# Mutating a nanobody against a Chryseobacterium DUF6876 protein

Our target was a DUF6876 family protein from Chryseobacterium: MMVRKALKNSANDLYDFYQYPEELHSYRGLISITLGIHDLITEENCSWILDVILENQQTLSDHNIQIWELYRIGQDTFNLTGSTDNGEVIFTCENQKFKSFWDYLQIIKKGYLLCLPVERNIY

The starting nanobody, numbered sequentially rather than by an antibody scheme, was: QVQLVESGGGLVQAGGTLKLSCAASGSINGFLYMAWYRQAPGKQRELVASITFLGRTAYADSVKGRFTISKDNAENTLYLRMNSLKPEDTAVYYCKANGYSGDGLVDYWGQGTQVTVSS

Co-folded model of the target and the binder:
């Protein structure tokens, strides 16, 4: 069990109202994204997270479900991890400069779809 | 259907230059990763150079500083410029592309082009 301080402010709580399947969007012609992901990257200026996820798939694609977490470690500094559904960390990118009001964000990769946690079972 | 077709191979003397091309039948903007591999007689196929959708490149140690991978999205073509060629660069060179289709992440391969470097 990983012991962490409670995250005070999660972006996923701000983007938790996606209740119905919608037409999927394309991210750069590379992968499908949900409406929630499309809105998130537009409003929070965080499409770079999607780029990191995608650029590393040559070594990570054997994991059909990937849990990607961005979490604050300093004033404008975040770590990004990718994990399997079972909690094994398979990717780490430390000390990323990024400004946001929130401290935490989770994005889920399900095969060739990126979605928010609230959308995981909709598609 | 994605098809990759290599060209630009041939016979060249040591120290020479060649430029390989890999033409794609569809847009290369939809690939996460493209690469050149080579296979010499009696050896396993090996990675030579790669380029990601963000333009980040990587090279095998044996070709670093001599070979340059690039792509041209408008021409739907991947390139390998090979300088200072050595006889040990003699091989069949293969183009690879990797991207998502309806069945997940898929590899596409060309048929190969022969490069022969004479001493």
């Amino acid at each position: 069990m990983m012991v962490r301080k409670a995250l005070k402010n999660s972006a996923n709580d701000l983007y938790d109202f996606y209740q119905y399947p919608e037409e999927l969007h394309s991210y750069r012609g590379l992968i499908s994204i949900t409406l929630g992901i499309h809105d998130l990257i537009t409003e929070e200026n965080c499409s770079w997270i999607l780029d990191v996820i995608l650029e590393n798939q040559q070594t990570l694609s054997d994991h059909n479900i990937q849990i990607w977490e961005l979490y604050r470690i300093g004033q404008d500094t975040f770590n990004l991890t990718g994990s399997t559904d079972n909690g094994e960390v398979i990717f780490t990118c430390e000390n990323q400069k990024f400004k946001s009001f929130w401290d935490y964000l989770q994005i889920i990769k399900k095969g060739y779809l990126l979605c928010l946690p609230v959308e995981r079972n909709i598609y | 259907q994605v098809q990759l077709v290599e060209s630009g191979g041939g016979l060249v003397q040591a120290g020479g230059t060649l430029k390989l091309s890999c033409a794609a039948s569809g847009s290369i903007n939809g690939f996460l990763y493209m690469a050149w591999y080579r296979q010499a007689p009696g050896k396993q196929r090996e990675l030579v150079a790669s380029i990601t959708f963000l333009g980040r490149t990587a090279y095998a140690d044996s070709v670093k500083g001599r070979f340059t991978i690039s792509k041209d999205n408008a021409e739907n073509t991947l390139y390998l410029r090979m300088n200072s060629l050595k006889p040990e660069d003699t091989a069949v060179y293969y183009c690879k592309a990797n991207g998502y289709s309806g069945d997940g992440l898929v590899d596409y391969w060309g048929q190969g082009t022969q490069v022969t470097v004479s001493s």

Every structure and every effect on binding here was predicted by computation, not measured.

## F53I+S101L

At first look, F53I+S101L seemed to hurt predicted binding badly. The binder's Phe53, in CDR2, had rested against five target residues: Arg28, Leu30, Asp51, Leu54 and Glu55. Its Ser101, in CDR3, had only grazed target Tyr112. With both mutated, the nanobody could not be placed reliably. Isoleucine probably could not cover the same surface as a flat ring, though Leu101 may have shared the blame. The starting design stayed.

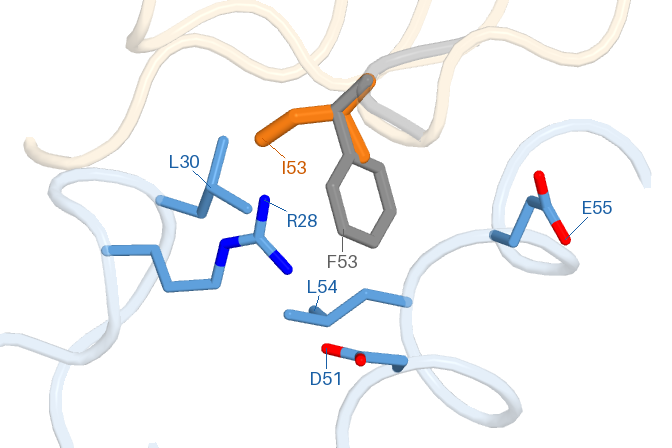
F53I laid onto the earlier pose, with the old side chain gray, the new one orange, and target Arg28, Leu30, Asp51, Leu54 and Glu55 blue. These views use one predicted model apiece and draw its polar contacts as dashes; the text counts only contacts that most of the models share.

## F31W+Y100D

The F31W+Y100D variant was also built from the starting design, and it was predicted to be much the weaker binder. In CDR1, Phe31 had hardly met target Leu30. In CDR3, however, Tyr100 had packed against target Ile31 and Tyr112 and hydrogen-bonded to Lys109. You might expect aspartate to suit a lysine, but it is short and has no ring to pack with. That loss may explain why no convincing complex emerged.

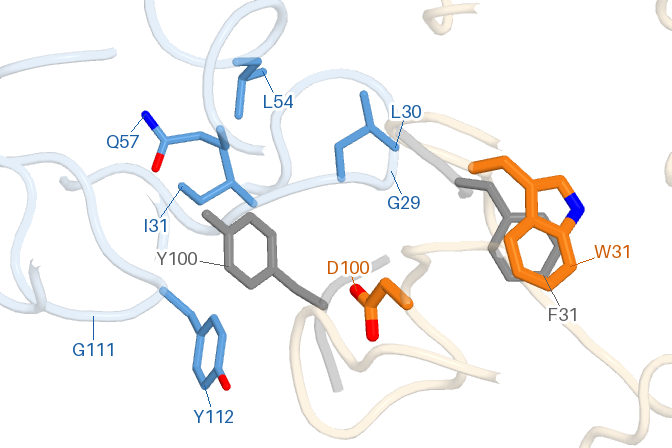
Y100D+F31W, with target residues including Leu30, Ile31 and Tyr112.

## G30Y+S101V

G30Y+S101V was expected to bind less tightly than the best design so far. In CDR1, Gly30 had brushed target Gly29 and Leu30, and the new tyrosine packed against Gly29. But Val101 found no lasting partner, and the binder's Leu105 came away from target Gln57 and Ser61. The added contact in CDR1 apparently did not make up for the disturbance in CDR3.

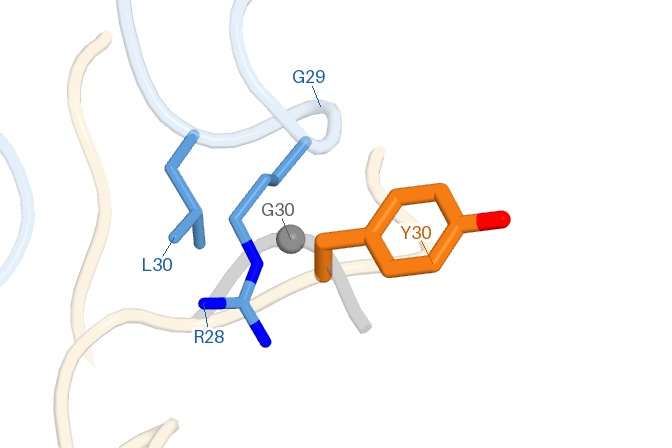
G30Y beside target Arg28, Gly29 and Leu30.

## T52G+L54I

Against the same baseline, T52G+L54I sharply lowered predicted affinity. Both CDR2 residues had faced an acidic stretch of target helix: Thr52 packed against Glu55 and hydrogen-bonded to it, while the binder's Leu54 lay across Asp51 and Glu55. The variant had no dependable binding position. Glycine removed the hydroxyl and may have loosened the loop, and isoleucine's branch near the backbone may have fitted poorly.

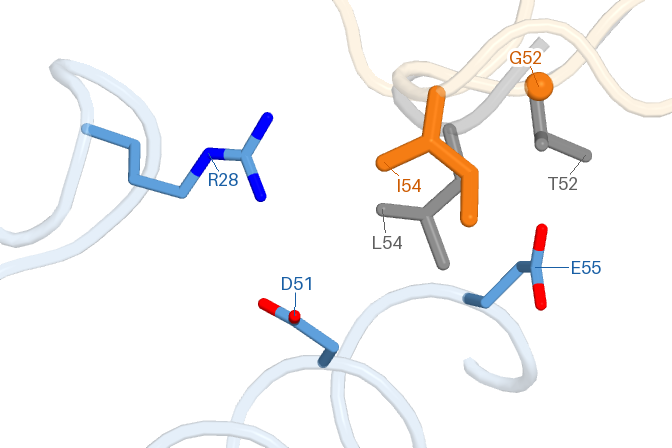
L54I+T52G laid onto the earlier pose, with target Arg28, Asp51 and Glu55.

## I28T+N98S

The prediction for I28T+N98S read affinity-enhancing, and this became the best design so far. Position 28, in CDR1, had no stable contact with the target before or after. In CDR3, Asn98 had packed against target Gln58 and hydrogen-bonded to it, whereas Ser98 scarcely reached it. So the contacts did not explain the gain. An effect on loop shape was possible, from either mutation.

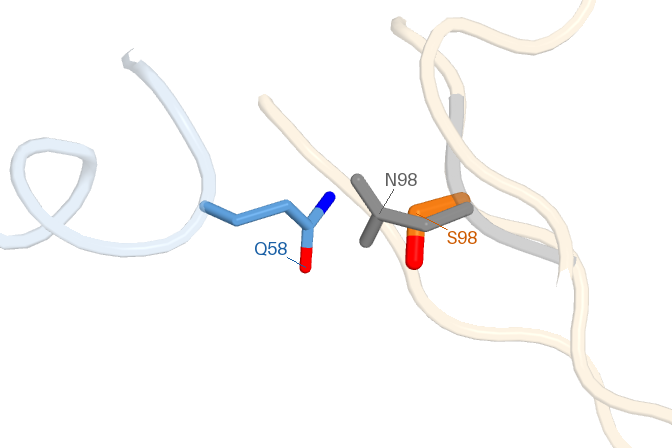
N98S beside target Gln58.

## L54R+Y100V

A quick look at L54R+Y100V showed a severe loss of predicted binding, and no trustworthy complex. Valine could not supply Tyr100's hydrogen bond to target Lys109, and probably could not span Ile31 and Tyr112 either. Arginine at binder position 54 looked complementary to target Asp51 and Glu55, but any attraction it offered did not rescue the pair, which was dropped.

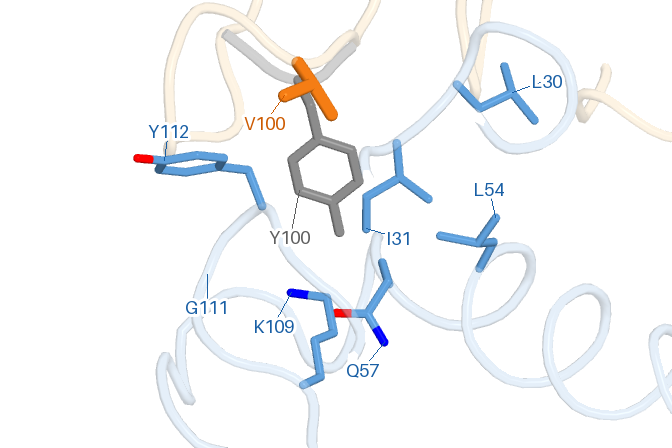
Y100V laid onto the earlier pose, with target residues including Ile31, Lys109 and Tyr112.

## F31Y+Y100Q

Built from the best design so far, F31Y+Y100Q was modelled as by far the weaker binder. Its position on the target was unresolved. F31Y added only a hydroxyl at the fringe of the interface, so the likelier cause was again the loss of the binder's Tyr100. Glutamine can form hydrogen bonds, which suggested that polarity alone could not replace a ring lying against target Ile31, Lys109 and Tyr112.

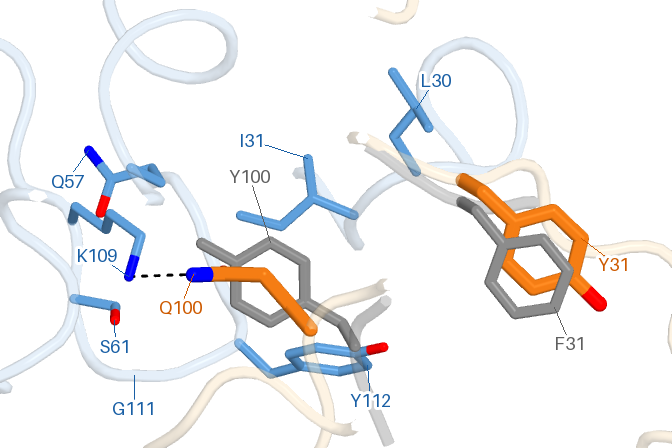
Y100Q+F31Y, with target residues including Leu30, Ile31, Lys109 and Tyr112.

## L32I+A58S

L32I+A58S was expected to bind more tightly than the best design so far, and both mutations were carried forward. In CDR1, Leu32 had touched target Leu30 and Leu54, while Ile32 kept only the hydrophobic contact with Leu30. Position 58, in CDR2, made no persistent contact as alanine or serine. These contacts offered no clear reason for the gain, and neither mutation could take the credit alone.

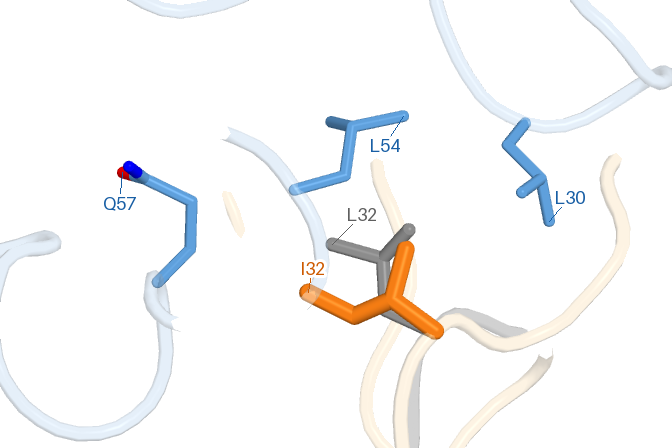
L32I with target Leu30, Leu54 and Gln57.

## L54D+S98E

With that new design as the baseline, L54D+S98E greatly lowered computed affinity and left no credible binding arrangement. Aspartate put a negative charge where the binder's Leu54 had met target Asp51 and Glu55, so repulsion was a natural suspect. Meanwhile, the binder's Ser98 had by now formed a hydrogen bond to target Gln58, and the longer glutamate may not have fitted there.

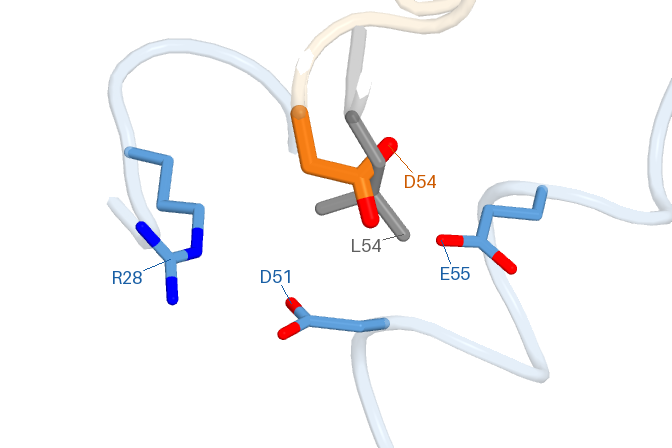
L54D with target Arg28, Asp51 and Glu55.

## N29Q+F53Y

The computed verdict on N29Q+F53Y was strongly affinity-reducing. Yet look at the contacts. Tyr53 kept most of phenylalanine's neighbours and traded packing against target Asp51 for a hydrogen bond. The binder's Leu54 backbone gained a hydrogen bond to target Glu55, and its Arg56 gained one to that residue's backbone. In CDR1, Gln29 settled against target Gly29, which Asn29 had only skimmed. None of this explained the drop, although burying a hydroxyl can cost more than its bond returns.

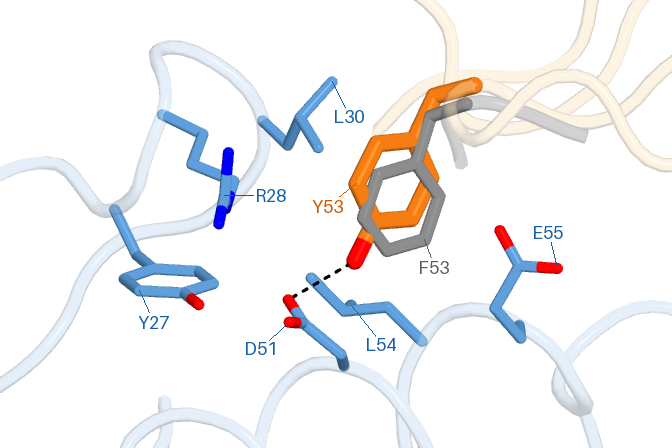
F53Y with target Tyr27, Arg28, Leu30, Asp51, Leu54 and Glu55.

## G30F+L54F

On a first pass, G30F+L54F appeared to do heavy damage to predicted binding. Phe30 kept the backbone hydrogen bond that Gly30 now made with target Gly29, and added packing there. Phe54 spread over target Arg28, Leu30, Asp51, Leu54 and Glu55, the very patch that the binder's Phe53 had occupied, and Phe53 lost the last three of those. The neighbouring rings seemed to compete for one site.

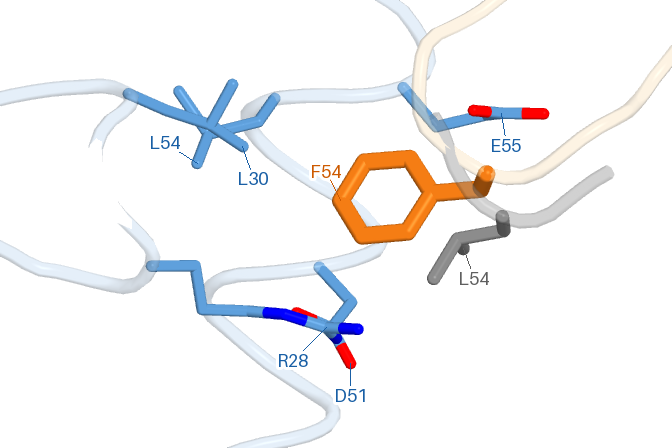
L54F with target Arg28, Leu30, Asp51, Leu54 and Glu55.

## I32Y+L54R

The I32Y+L54R variant came from the same parent and was predicted to be a far weaker binder, with no settled place on the target. Tyrosine may have been too bulky where Ile32 had met target Leu30. Arginine had now appeared at binder position 54 in two poor variants, hinting that leucine's shape mattered more than an opposite charge near target Asp51 and Glu55, though L54R was never tested alone.

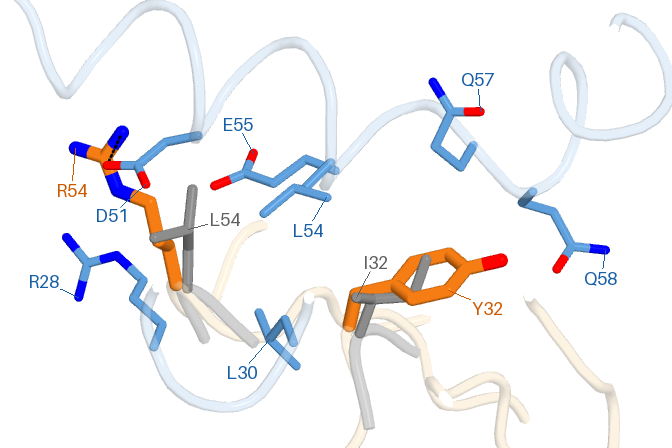
L54R+I32Y, with target residues including Leu30, Asp51, Leu54 and Glu55.

## S58A+S98N

S58A+S98N, which restored two starting residues, was expected to bind far less tightly than the best design so far. The contacts gave no reason: Asn98 hydrogen-bonded to target Gln58 as Ser98 had, and binder position 58 still had no regular partner. At least one of the two serines evidently mattered, perhaps by supporting a loop's shape, and both were kept.

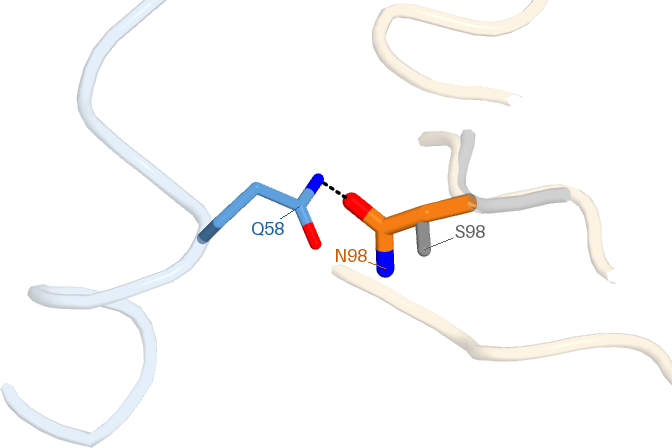
S98N beside target Gln58.

## Y33G+S58A

Relative to the best design so far, Y33G+S58A cut predicted affinity steeply, and the complex became uncertain. Tyr33, in CDR1, had leaned on target Gln58. Glycine removed that whole surface and probably made the loop more flexible. But notice that S58A was also in the previous variant, so we could not pin the loss on the tyrosine alone.

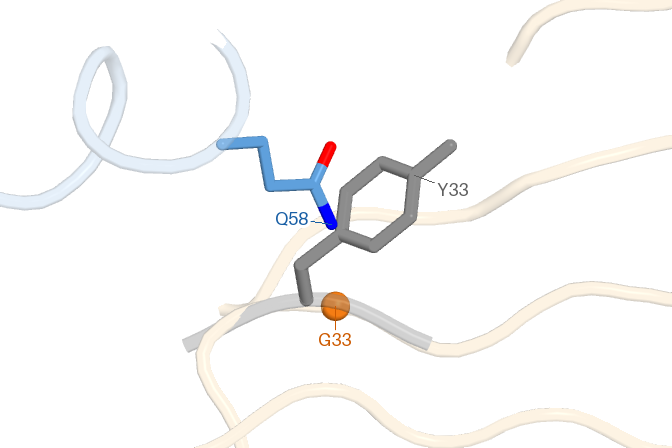
Y33G beside target Gln58.

## G102V+G104Y

G102V+G104Y came out as affinity-reducing in the prediction, though less drastically. Both CDR3 glycines had lightly touched target Tyr112. Val102 did no more than that, and Tyr104 made no sustained contact. The extra bulk bought no packing and may have restricted the loop, so the variant was set aside.

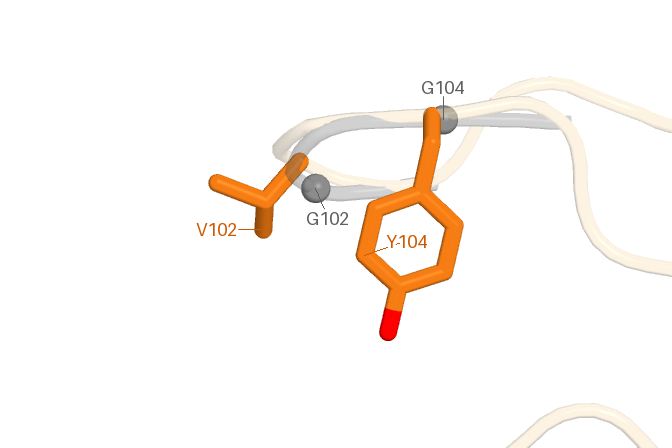
G102V+G104Y, with no target residue close enough to be drawn.

## N29T+G104R

At a glance, N29T+G104R seemed to help predicted binding, and it became the best design so far. Asn29 had hovered near target Gly29 and Leu30, whereas Thr29 packed against target Tyr112. Arg104 held no steady contact itself, but its neighbour Asp103 now packed against target Gly111 and hydrogen-bonded to the backbone of Tyr112. In exchange, the binder's Tyr100 lost its packing against target Ile31 and Lys109, while keeping its hydrogen bond. The new hold on the target's loop plausibly outweighed that loss, whichever mutation brought it about.

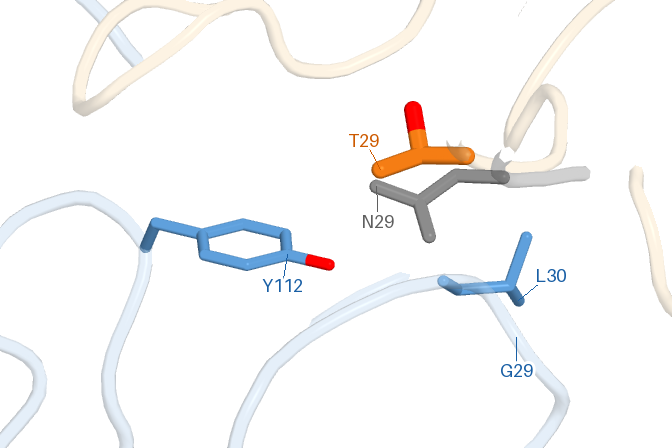
N29T with target Gly29, Leu30 and Tyr112.

## R56K+L105S

Built on that design, R56K+L105S was modelled as a much weaker binder and was not kept. Arg56, in CDR2, had formed a salt bridge with target Glu55, which the shorter lysine hardly reached despite having the same charge. Ser105 lost leucine's packing against target Gln57 and Ser61. The binder's Asp103 also let go of target Gly111 and Tyr112, although Tyr100 regained target Ile31. Weakening two loops at once probably accounted for the size of the drop.

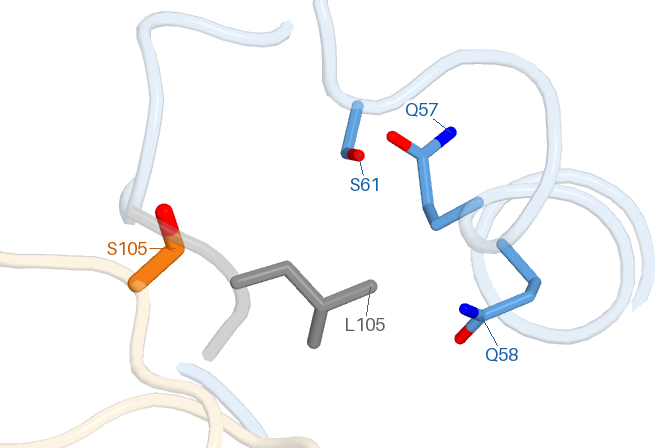
L105S with target Gln57, Gln58 and Ser61.

## I28T+N29T+L32I+A58S+N98S+G104R

The best design overall carried these six mutations. It was predicted to bind far better than the start, with a confidently modelled interface, and its sequence was: QVQLVESGGGLVQAGGTLKLSCAASGSTTGFIYMAWYRQAPGKQRELVASITFLGRTSYADSVKGRFTISKDNAENTLYLRMNSLKPEDTAVYYCKASGYSGDRLVDYWGQGTQVTVSS

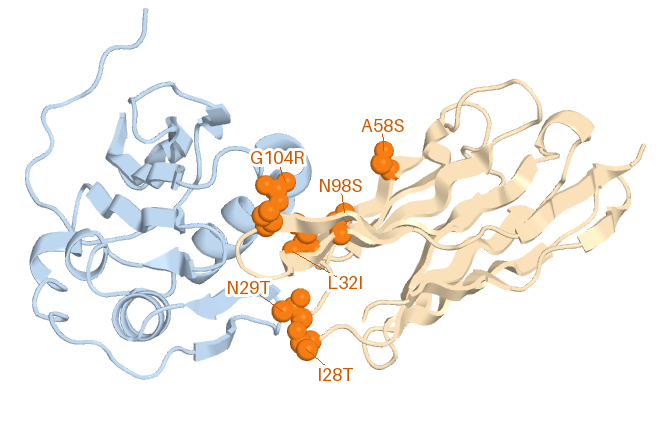
The whole final complex, with the target pale blue, the binder pale orange, and side chains that differ from the start as orange spheres.

So what did this target want? At its helix around Asp51 and Glu55, the predictions favored a particular CDR2: a small hydroxyl at Thr52, a plain aromatic ring at Phe53 that also reached target Arg28 and Leu30, an aliphatic Leu54, and Arg56 for the salt bridge. Farther along, they favored the binder's aromatic Tyr33 and small, polar Ser98 against target Gln58, and its hydrophobic Leu105 against target Gln57 and Ser61.

At the target's Lys109, Gly111 and Tyr112, they favored the binder's Tyr100, with both ring and hydroxyl, supported by Asp103 and Thr29. At target Gly29 and Leu30, they favored the backbone of the binder's Gly30 and a compact, hydrophobic Ile32. The binder's Thr28, Ser58 and Arg104 came with predicted gains despite making no steady contact.

The predictions went against variants that removed the rings at binder positions 33, 53 or 100, put a charge or a ring at 54, or added bulky nonpolar groups at 30 or 102. Because mutations always came in pairs, each single-residue preference remained an inference. Overall, the predictions favored keeping the central contacts and making mostly modest changes around them, and extra contacts alone did not assure better predicted binding.